# Side-chain swaps in a minibinder against an ImmA/IrrE metallo-endopeptidase

The target is an ImmA/IrrE family metallo-endopeptidase from Microbacteriaceae.

Target sequence: MTDSASGAEITTAPSRDETSARGRPSLIAGRSNLPLDDRQIRIVAETFSGFDYQVPFRYEDTARTSFRVEVNEFGNEEGIVVVGRDVFPGASIIDPNSALSMKAAVAHEISHYYRWKDQTEFPELEYEYLDEALTSLDASLRFPALSPHELKQLVLDAIQRIQIYRSHIHGSAAGNPST

Starting binder sequence: MTLIEFLIKLLENPEMEELFDEIVKKVKKREEEILASGNEDDYEDFFEVIGDEEFEKLMKFLKKEYYN

This is the structural model for those sequences.
Amino acid sequence: MTDSASGAEITTAPSRDETSARGRPSLIAGRSNLPLDDRQIRIVAETFSGFDYQVPFRYEDTARTSFRVEVNEFGNEEGIVVVGRDVFPGASIIDPNSALSMKAAVAHEISHYYRWKDQTEFPELEYEYLDEALTSLDASLRFPALSPHELKQLVLDAIQRIQIYRSHIHGSAAGNPST
Amino acid sequence: MTLIEFLIKLLENPEMEELFDEIVKKVKKREEEILASGNEDDYEDFFEVIGDEEFEKLMKFLKKEYYN
């Protein structure tokens, strides 16, 4: 049900050693847990508009930042980015998910929206890390407003998720052509 | 287009595969150095472990392959 995982992948998703590391303060910084004030909410909204004003979003104080698909009153699916406190970075500089800027995190979620609309997502759970990696790569390629630093953050996020996937299948399965 | 097709293109290019593996090694080594030192303040440029030349090569390849 909560398969969008994009916020979790940005904000310390249990993708890489996180299940074992969540009880280890020195390795877990996470993303911000401070409620957004009115200025921060405005900055987030301006960031969405700067990328694409047509992408729906809303702030939910206690939610994880994530892309979601909701069914409207007519039975139709509508994509929306739910923004939580964790749209802002945490303190750790050794956890790429913690360090990713708010702007890059928004770009990542908007890329989920586009990939959903374009039907290029991989919904199978076994490809979760690859799918998240491709979303971060998509964001790094779509949004010229991102700084070089933010682009490196997104690309590093993608590289690390690819490596996690490769380690889960015991090697370089990325060389497995499906056609 | 599928994720697997894009990843295959990325990794079938020997230069990009080498670059990808070098970046992974650098990131992993840097993580180990920071954790071993216990002093995160000395590593302000963690994300700059990817050199500008390496990054430009990667971005050029990604732009070419992703949109083609």

All structures and binding changes here are computational predictions, and none is confirmed by measurement.

## Variant 1: M59L

Met59, in the binder's fourth helix, rests against the target's Ser140. In the prediction, M59L renders the binder less sticky toward the target. The variant cannot be placed reliably, so there are no new contacts to explain the loss. Leucine is shorter and branched, and may fit poorly where a flexible methionine can adapt. The starting design remains the running best.

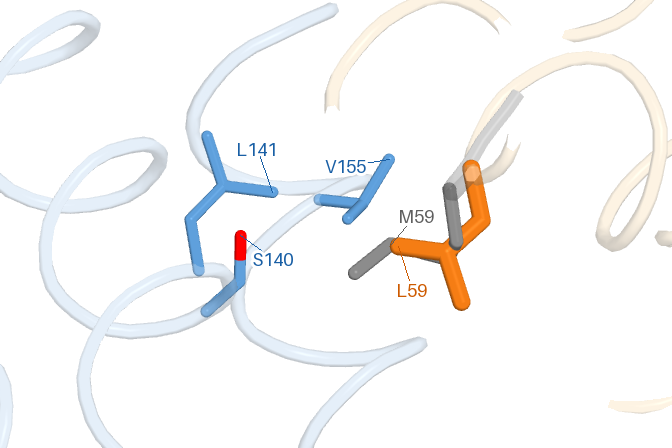
M59L beside target Ser140, Leu141 and Val155, with the old side chain in gray, the new one in orange and target residues in blue. Throughout, dashed lines are the polar contacts of just the one model drawn; a bond that most other predictions lack is treated as absent in the text.

## Variant 2: V24L

Binder Val24, in helix 2, touches target Gln163. The predicted binding outlook for V24L is neutral. Leucine keeps Gln163 and also reaches the target's Ile159, while contacts elsewhere come and go. There seems to be room for an extra carbon but little reward for it, and the swap is not kept.

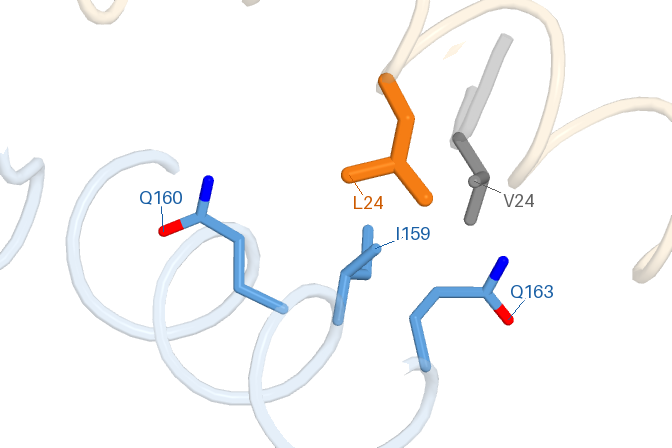
V24L with target Ile159, Gln160 and Gln163.

## Variant 3: E48M and Y66F

Binder Glu48, in helix 3, forms a salt bridge with target Lys152. Binder Tyr66, in helix 4, hydrogen-bonds to target Asp138 and lies against both it and Leu141.

E48M and Y66F in the binder are predicted to weaken binding, and no dependable bound arrangement emerges. Each swap removes a polar partner from a charged target residue, so either could be responsible. Both are dropped.

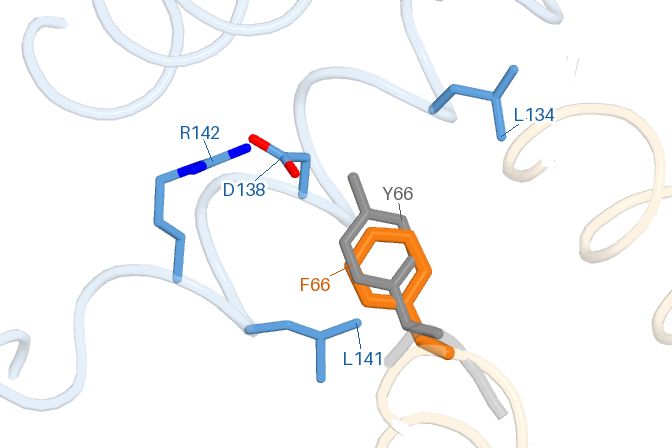
Y66F with target Leu134, Asp138, Leu141 and Arg142.

## Variant 4: L3N

Binder Leu3, in helix 1, sits among target Phe122, Leu130 and Leu134. Binding-wise, the L3N variant is predicted to be improved.

Asparagine still touches Phe122 and Leu134, and adds hydrogen bonds to the backbone and side chain of target Thr120. Binder Leu7 also picks up Phe122 and Leu134, while binder Met59 leaves target Ser140. The likely gain is an amide finding partners at the rim of a hydrophobic patch that stays covered. L3N joins the running best.

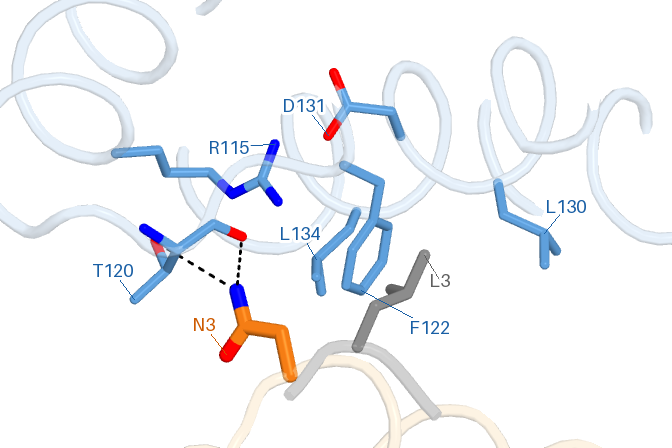
L3N among target residues including Thr120, Phe122, Leu130 and Leu134.

## Variant 5: F46L

Binder Phe46, in helix 3, leans on target Ile94. With F46L applied, binding is expected to be enhanced. Leucine meets target Pro96 instead, while binder Glu31 loses Ile94 and binder Phe55 loses target Val155. These contacts do not account for the gain, though a smaller hydrophobic side chain may settle more easily here. F46L is carried forward.

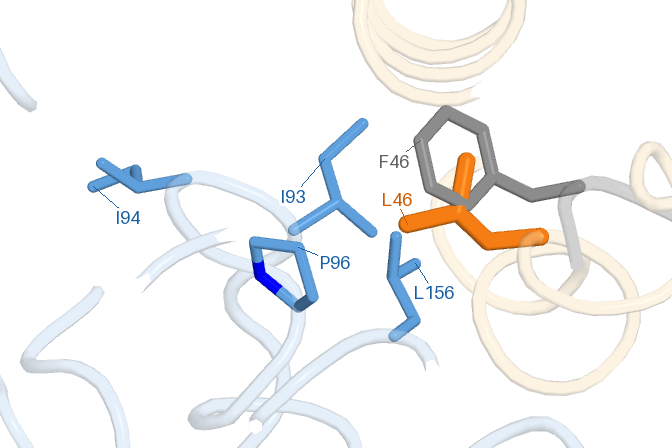
F46L with target Ile93, Ile94, Pro96 and Leu156.

## Variant 6: Y43G and I50Y

Binder Tyr43, in helix 3, hydrogen-bonds to the backbone of target Gly90 and touches the target's Ile93 and Ala99. Binder Ile50, in the following loop, contacts target Lys152 and Leu156, and its backbone hydrogen-bonds to that lysine.

As modelled, Y43G with I50Y renders the binder less sticky. Glycine holds no lasting contact, and the new tyrosine bonds to the backbone of Lys152 but misses Leu156. Binder Leu58 also loses target Val155. Lost hydrophobic packing or a helix loosened by glycine could explain this, but the swaps cannot be separated. Neither is kept.

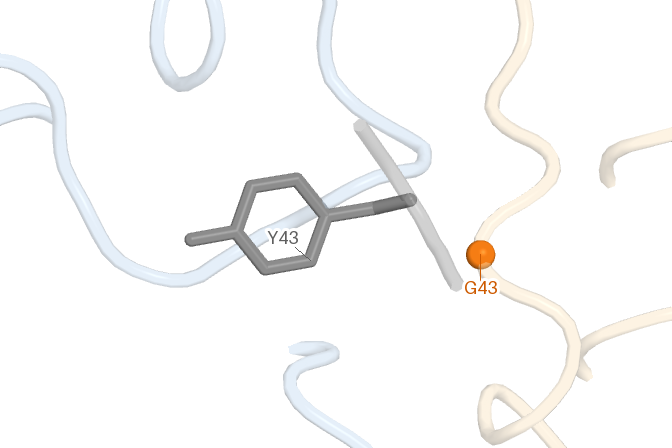
Y43G with the old binder laid onto the new pose and no target residue near enough to draw.

## Variant 7: E44T

Binder Glu44, in helix 3, only grazes target His149. The computed outlook for E44T is no real change in binding. Threonine brushes the target's Ile93 and His149 just as lightly, suggesting a position too peripheral to matter much. The running best keeps glutamate.

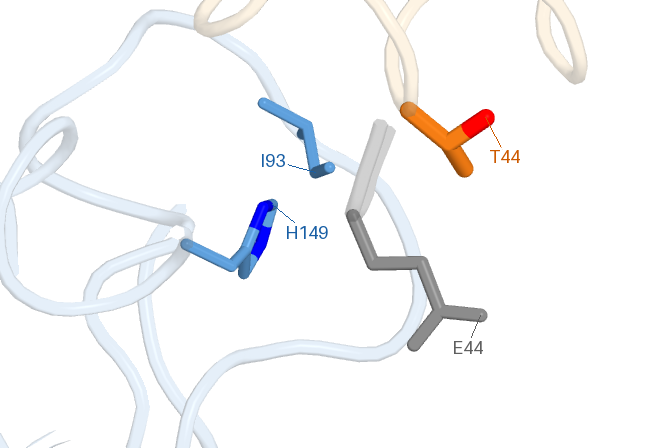
E44T with target Ile93 and His149.

## Variant 8: Y67L

Tyr67, in the binder's tail, lies against target Leu141 and hydrogen-bonds to its backbone. Y67L in the binder leaves predicted binding as is. Leucine retains the packing without the hydrogen bond, so that bond probably adds little, perhaps because water competes for it near the chain's end. Tyrosine stays.

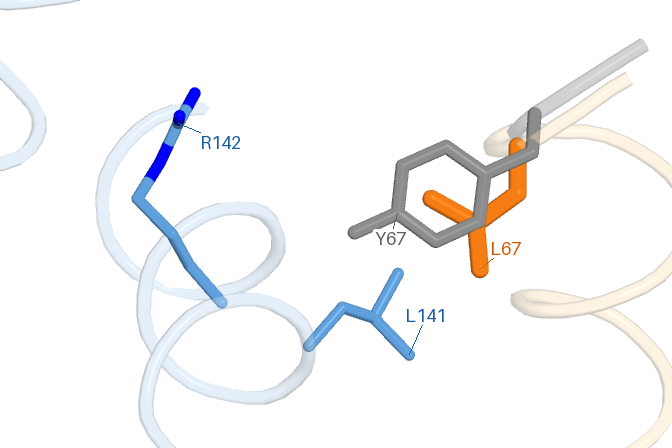
Y67L with target Leu141 and Arg142.

## Variant 9: I4L

Binder Ile4, in helix 1, contacts target Phe122. Binding-wise, the I4L variant is computed to be unchanged. Leucine meets the same residue, which apparently accepts either branching pattern in a hydrophobic side chain of this size. The swap is not carried forward.

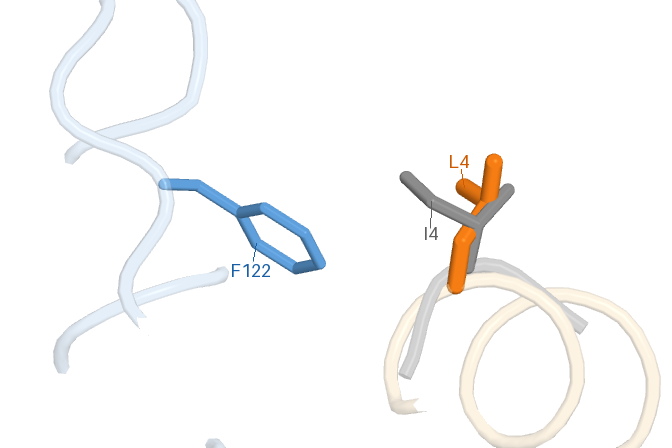
I4L beside target Phe122.

## Variant 10: L62K

Binder Leu62, in helix 4, nestles against target Leu137 and Leu141. With L62K applied, predicted binding is greatly reduced. No trustworthy complex is obtained, so the reason has to be inferred from the earlier structure. Lysine would bring a charge against two leucines, which cannot compensate for the water it must shed. The running best keeps Leu62.

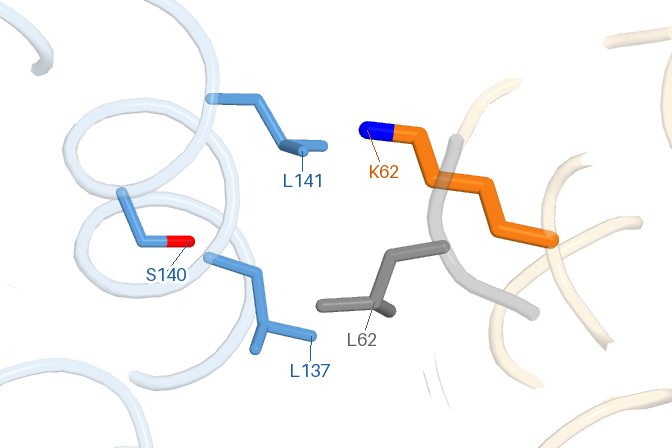
L62K laid onto the earlier design's pose, with target Leu137, Ser140 and Leu141.

## Variant 11: L58I

Binder Leu58, also in helix 4, touches target Val155. L58I is predicted to render the binder stickier toward the target. Isoleucine holds that contact, and binder Phe55 regains its own contact with Val155. Moving the branch closer to the backbone may let the two binder side chains fit around the valine together. L58I enters the running best.

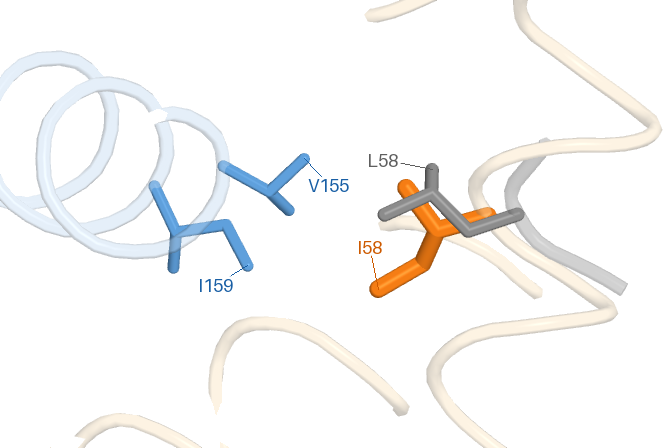
L58I with target Val155 and Ile159.

## Variant 12: L7A and D45F

Binder Leu7, in helix 1, touches target Phe122, Leu130 and Leu134, whereas binder Asp45, in helix 3, has no consistent target contact. The predicted binding outlook for L7A with D45F is positive.

Alanine keeps only Phe122, and Phe45 finds no steady partner. Binder Glu17 gains a salt bridge to target Arg166, and binder Phe47 trades the target's Leu156 for His149 and Lys152. Binder Asn3 loses target Leu134 and its bond to the Thr120 backbone. The local contacts do not explain the improvement, which may reflect a shift in how the binder sits. Both swaps are kept, with neither credited alone.

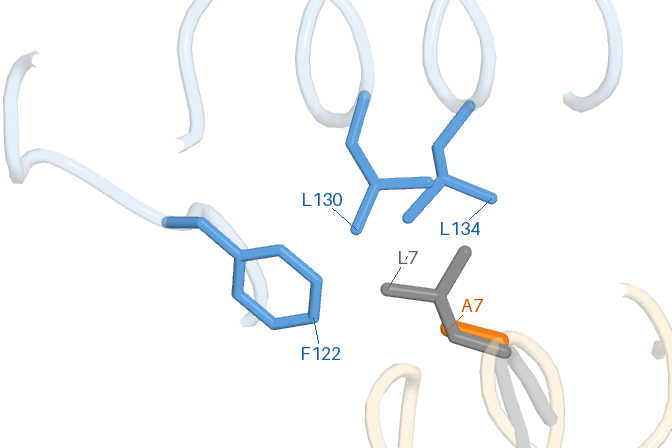
L7A with target Phe122, Leu130 and Leu134.

## Variant 13: F20I and L35Y

In the binder's second helix, Phe20 covers target Ile159, Ile162 and Gln163, while Leu35 has no stable contact in the running best. F20I and L35Y together are predicted to leave binding where it is.

Isoleucine keeps Ile159 and Ile162, and Tyr35 stays unengaged. Target Arg166 loses its bonds to binder Leu11 and Glu17 but pairs with binder Asp21. Preserved hydrophobic packing and an exchanged salt bridge may explain the even result. Neither swap is adopted.

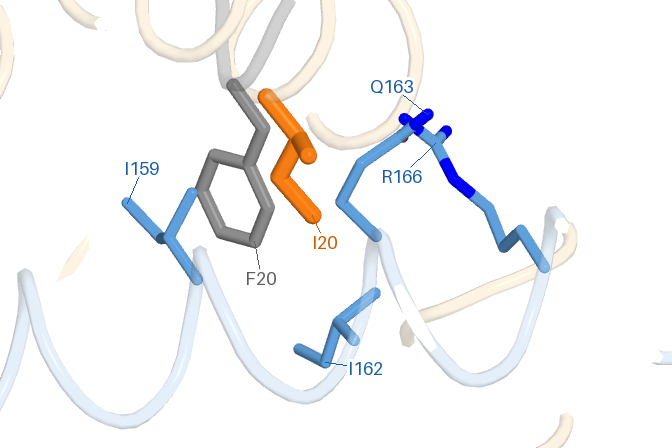
F20I with target Ile159, Ile162, Gln163 and Arg166.

## Variant 14: I50K

The binder's loop residue Ile50 touches target Leu156 and hydrogen-bonds through its backbone to target Lys152. Binding-wise, the I50K variant is predicted to be impaired.

Lysine makes no lasting contact. Farther off, binder Ile58 loses target Val155, and target Arg166 loses its packing with binder Leu11 and its salt bridge with binder Glu17. Replacing a hydrophobic group with a positive charge near Lys152 plausibly pushes the loop away. Isoleucine stays.

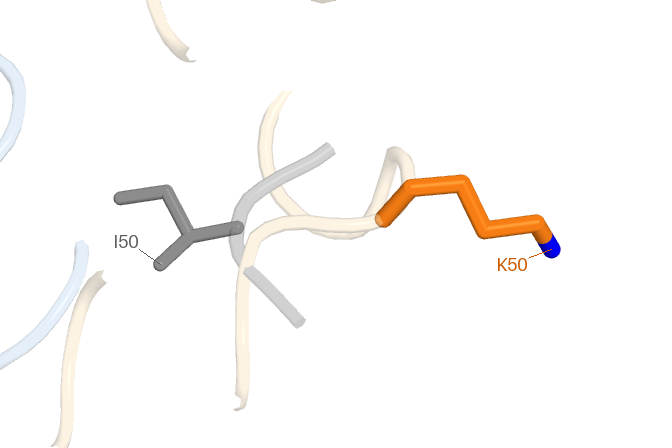
I50K with the old binder laid onto the new pose and no target residue within drawing range.

## Variant 15: E17D

Binder Glu17, in helix 2, lies against target Arg166 and forms a salt bridge with it. With E17D applied, binding is expected to be maintained. Aspartate preserves both interactions, suggesting that the arginine can accommodate a shorter acid. Binder Asn3 shifts its hydrogen bond from the side chain of target Thr120 to the backbone. The running best is unchanged.

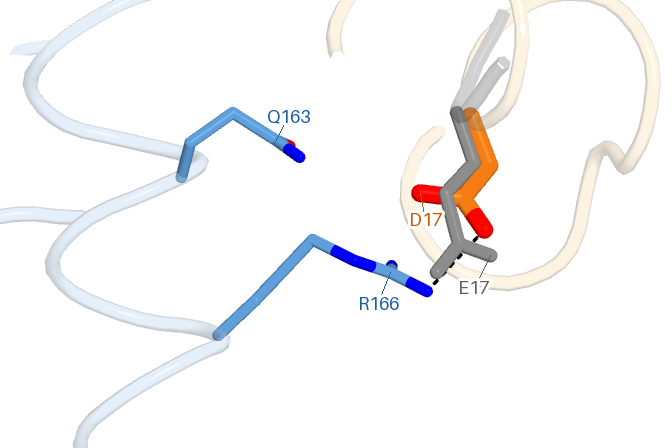
E17D with target Gln163 and Arg166.

## Variant 16: A7I

Binder Ala7, in helix 1, touches only target Phe122. In the prediction, A7I renders the binder no more or less sticky. Isoleucine reaches target Leu130 as well, without evident benefit. Size at this position therefore seems to matter little, which cautions against attributing the earlier paired gain to alanine's smallness. Ala7 is retained.

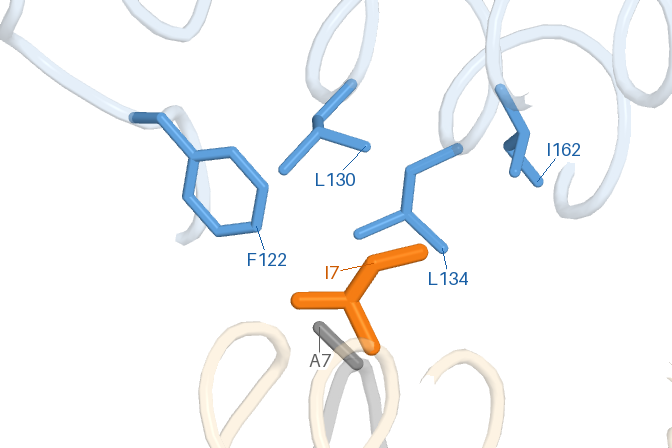
A7I with target Phe122, Leu130, Leu134 and Ile162.

## Variant 17: E44M

In the running best, Glu44 of helix 3 just skims target Gln153. The modelled binding outlook for E44M is neutral. Methionine makes only glancing contact with the target's Gly90, Ala99 and Gln153. Acidic, polar and hydrophobic residues fare alike here, probably because none engages firmly. The swap is left out.

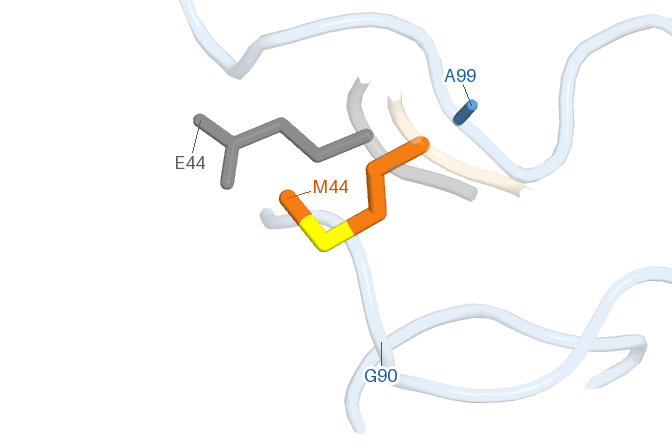
E44M with target Gly90 and Ala99.

## The resulting design

The overall best is variant 12, which carries L3N, L7A, D45F, F46L and L58I. It is predicted to bind far better than the starting design, and its interface is modelled with confidence.

Final binder sequence: MTNIEFAIKLLENPEMEELFDEIVKKVKKREEEILASGNEDDYEFLFEVIGDEEFEKIMKFLKKEYYN

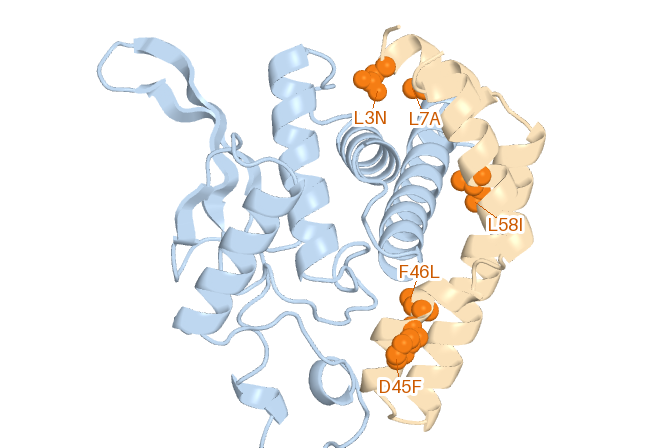
The whole final complex, with the target in pale blue, the binder in pale orange and side chains that differ from the start as orange spheres.

## What this target wants from a binder

The predictions favor hydrophobic side chains along the target's helices. Binder Phe6 and Leu62 cover the target's Leu134, Leu137 and Leu141, while binder Phe55 and Ile58 meet target Val155. Binder Val27, Leu46 and Ile50 gather at target Leu156, and binder Phe20 and Ile23 at target Ile159. Shape counts too: leucine is preferred over phenylalanine at binder position 46, isoleucine over leucine at 58, and methionine over leucine at 59.

Around that surface, the favored design supplies polar partners. The binder's Asn3, Glu17, Asp52 and Tyr66 pair with the target's Thr120, Arg166, Lys152 and Asp138, respectively. Of these, only Asn3 has a predicted benefit isolated by a single swap, and either acid serves at 17. Binder positions 4, 7, 24, 44 and 67 tolerate the alternatives tried.

The predictions argue against lysine at binder position 50 and especially at 62. They also disfavor removing the polar groups of Glu48 and Tyr66 together, or combining glycine at 43 with tyrosine at 50.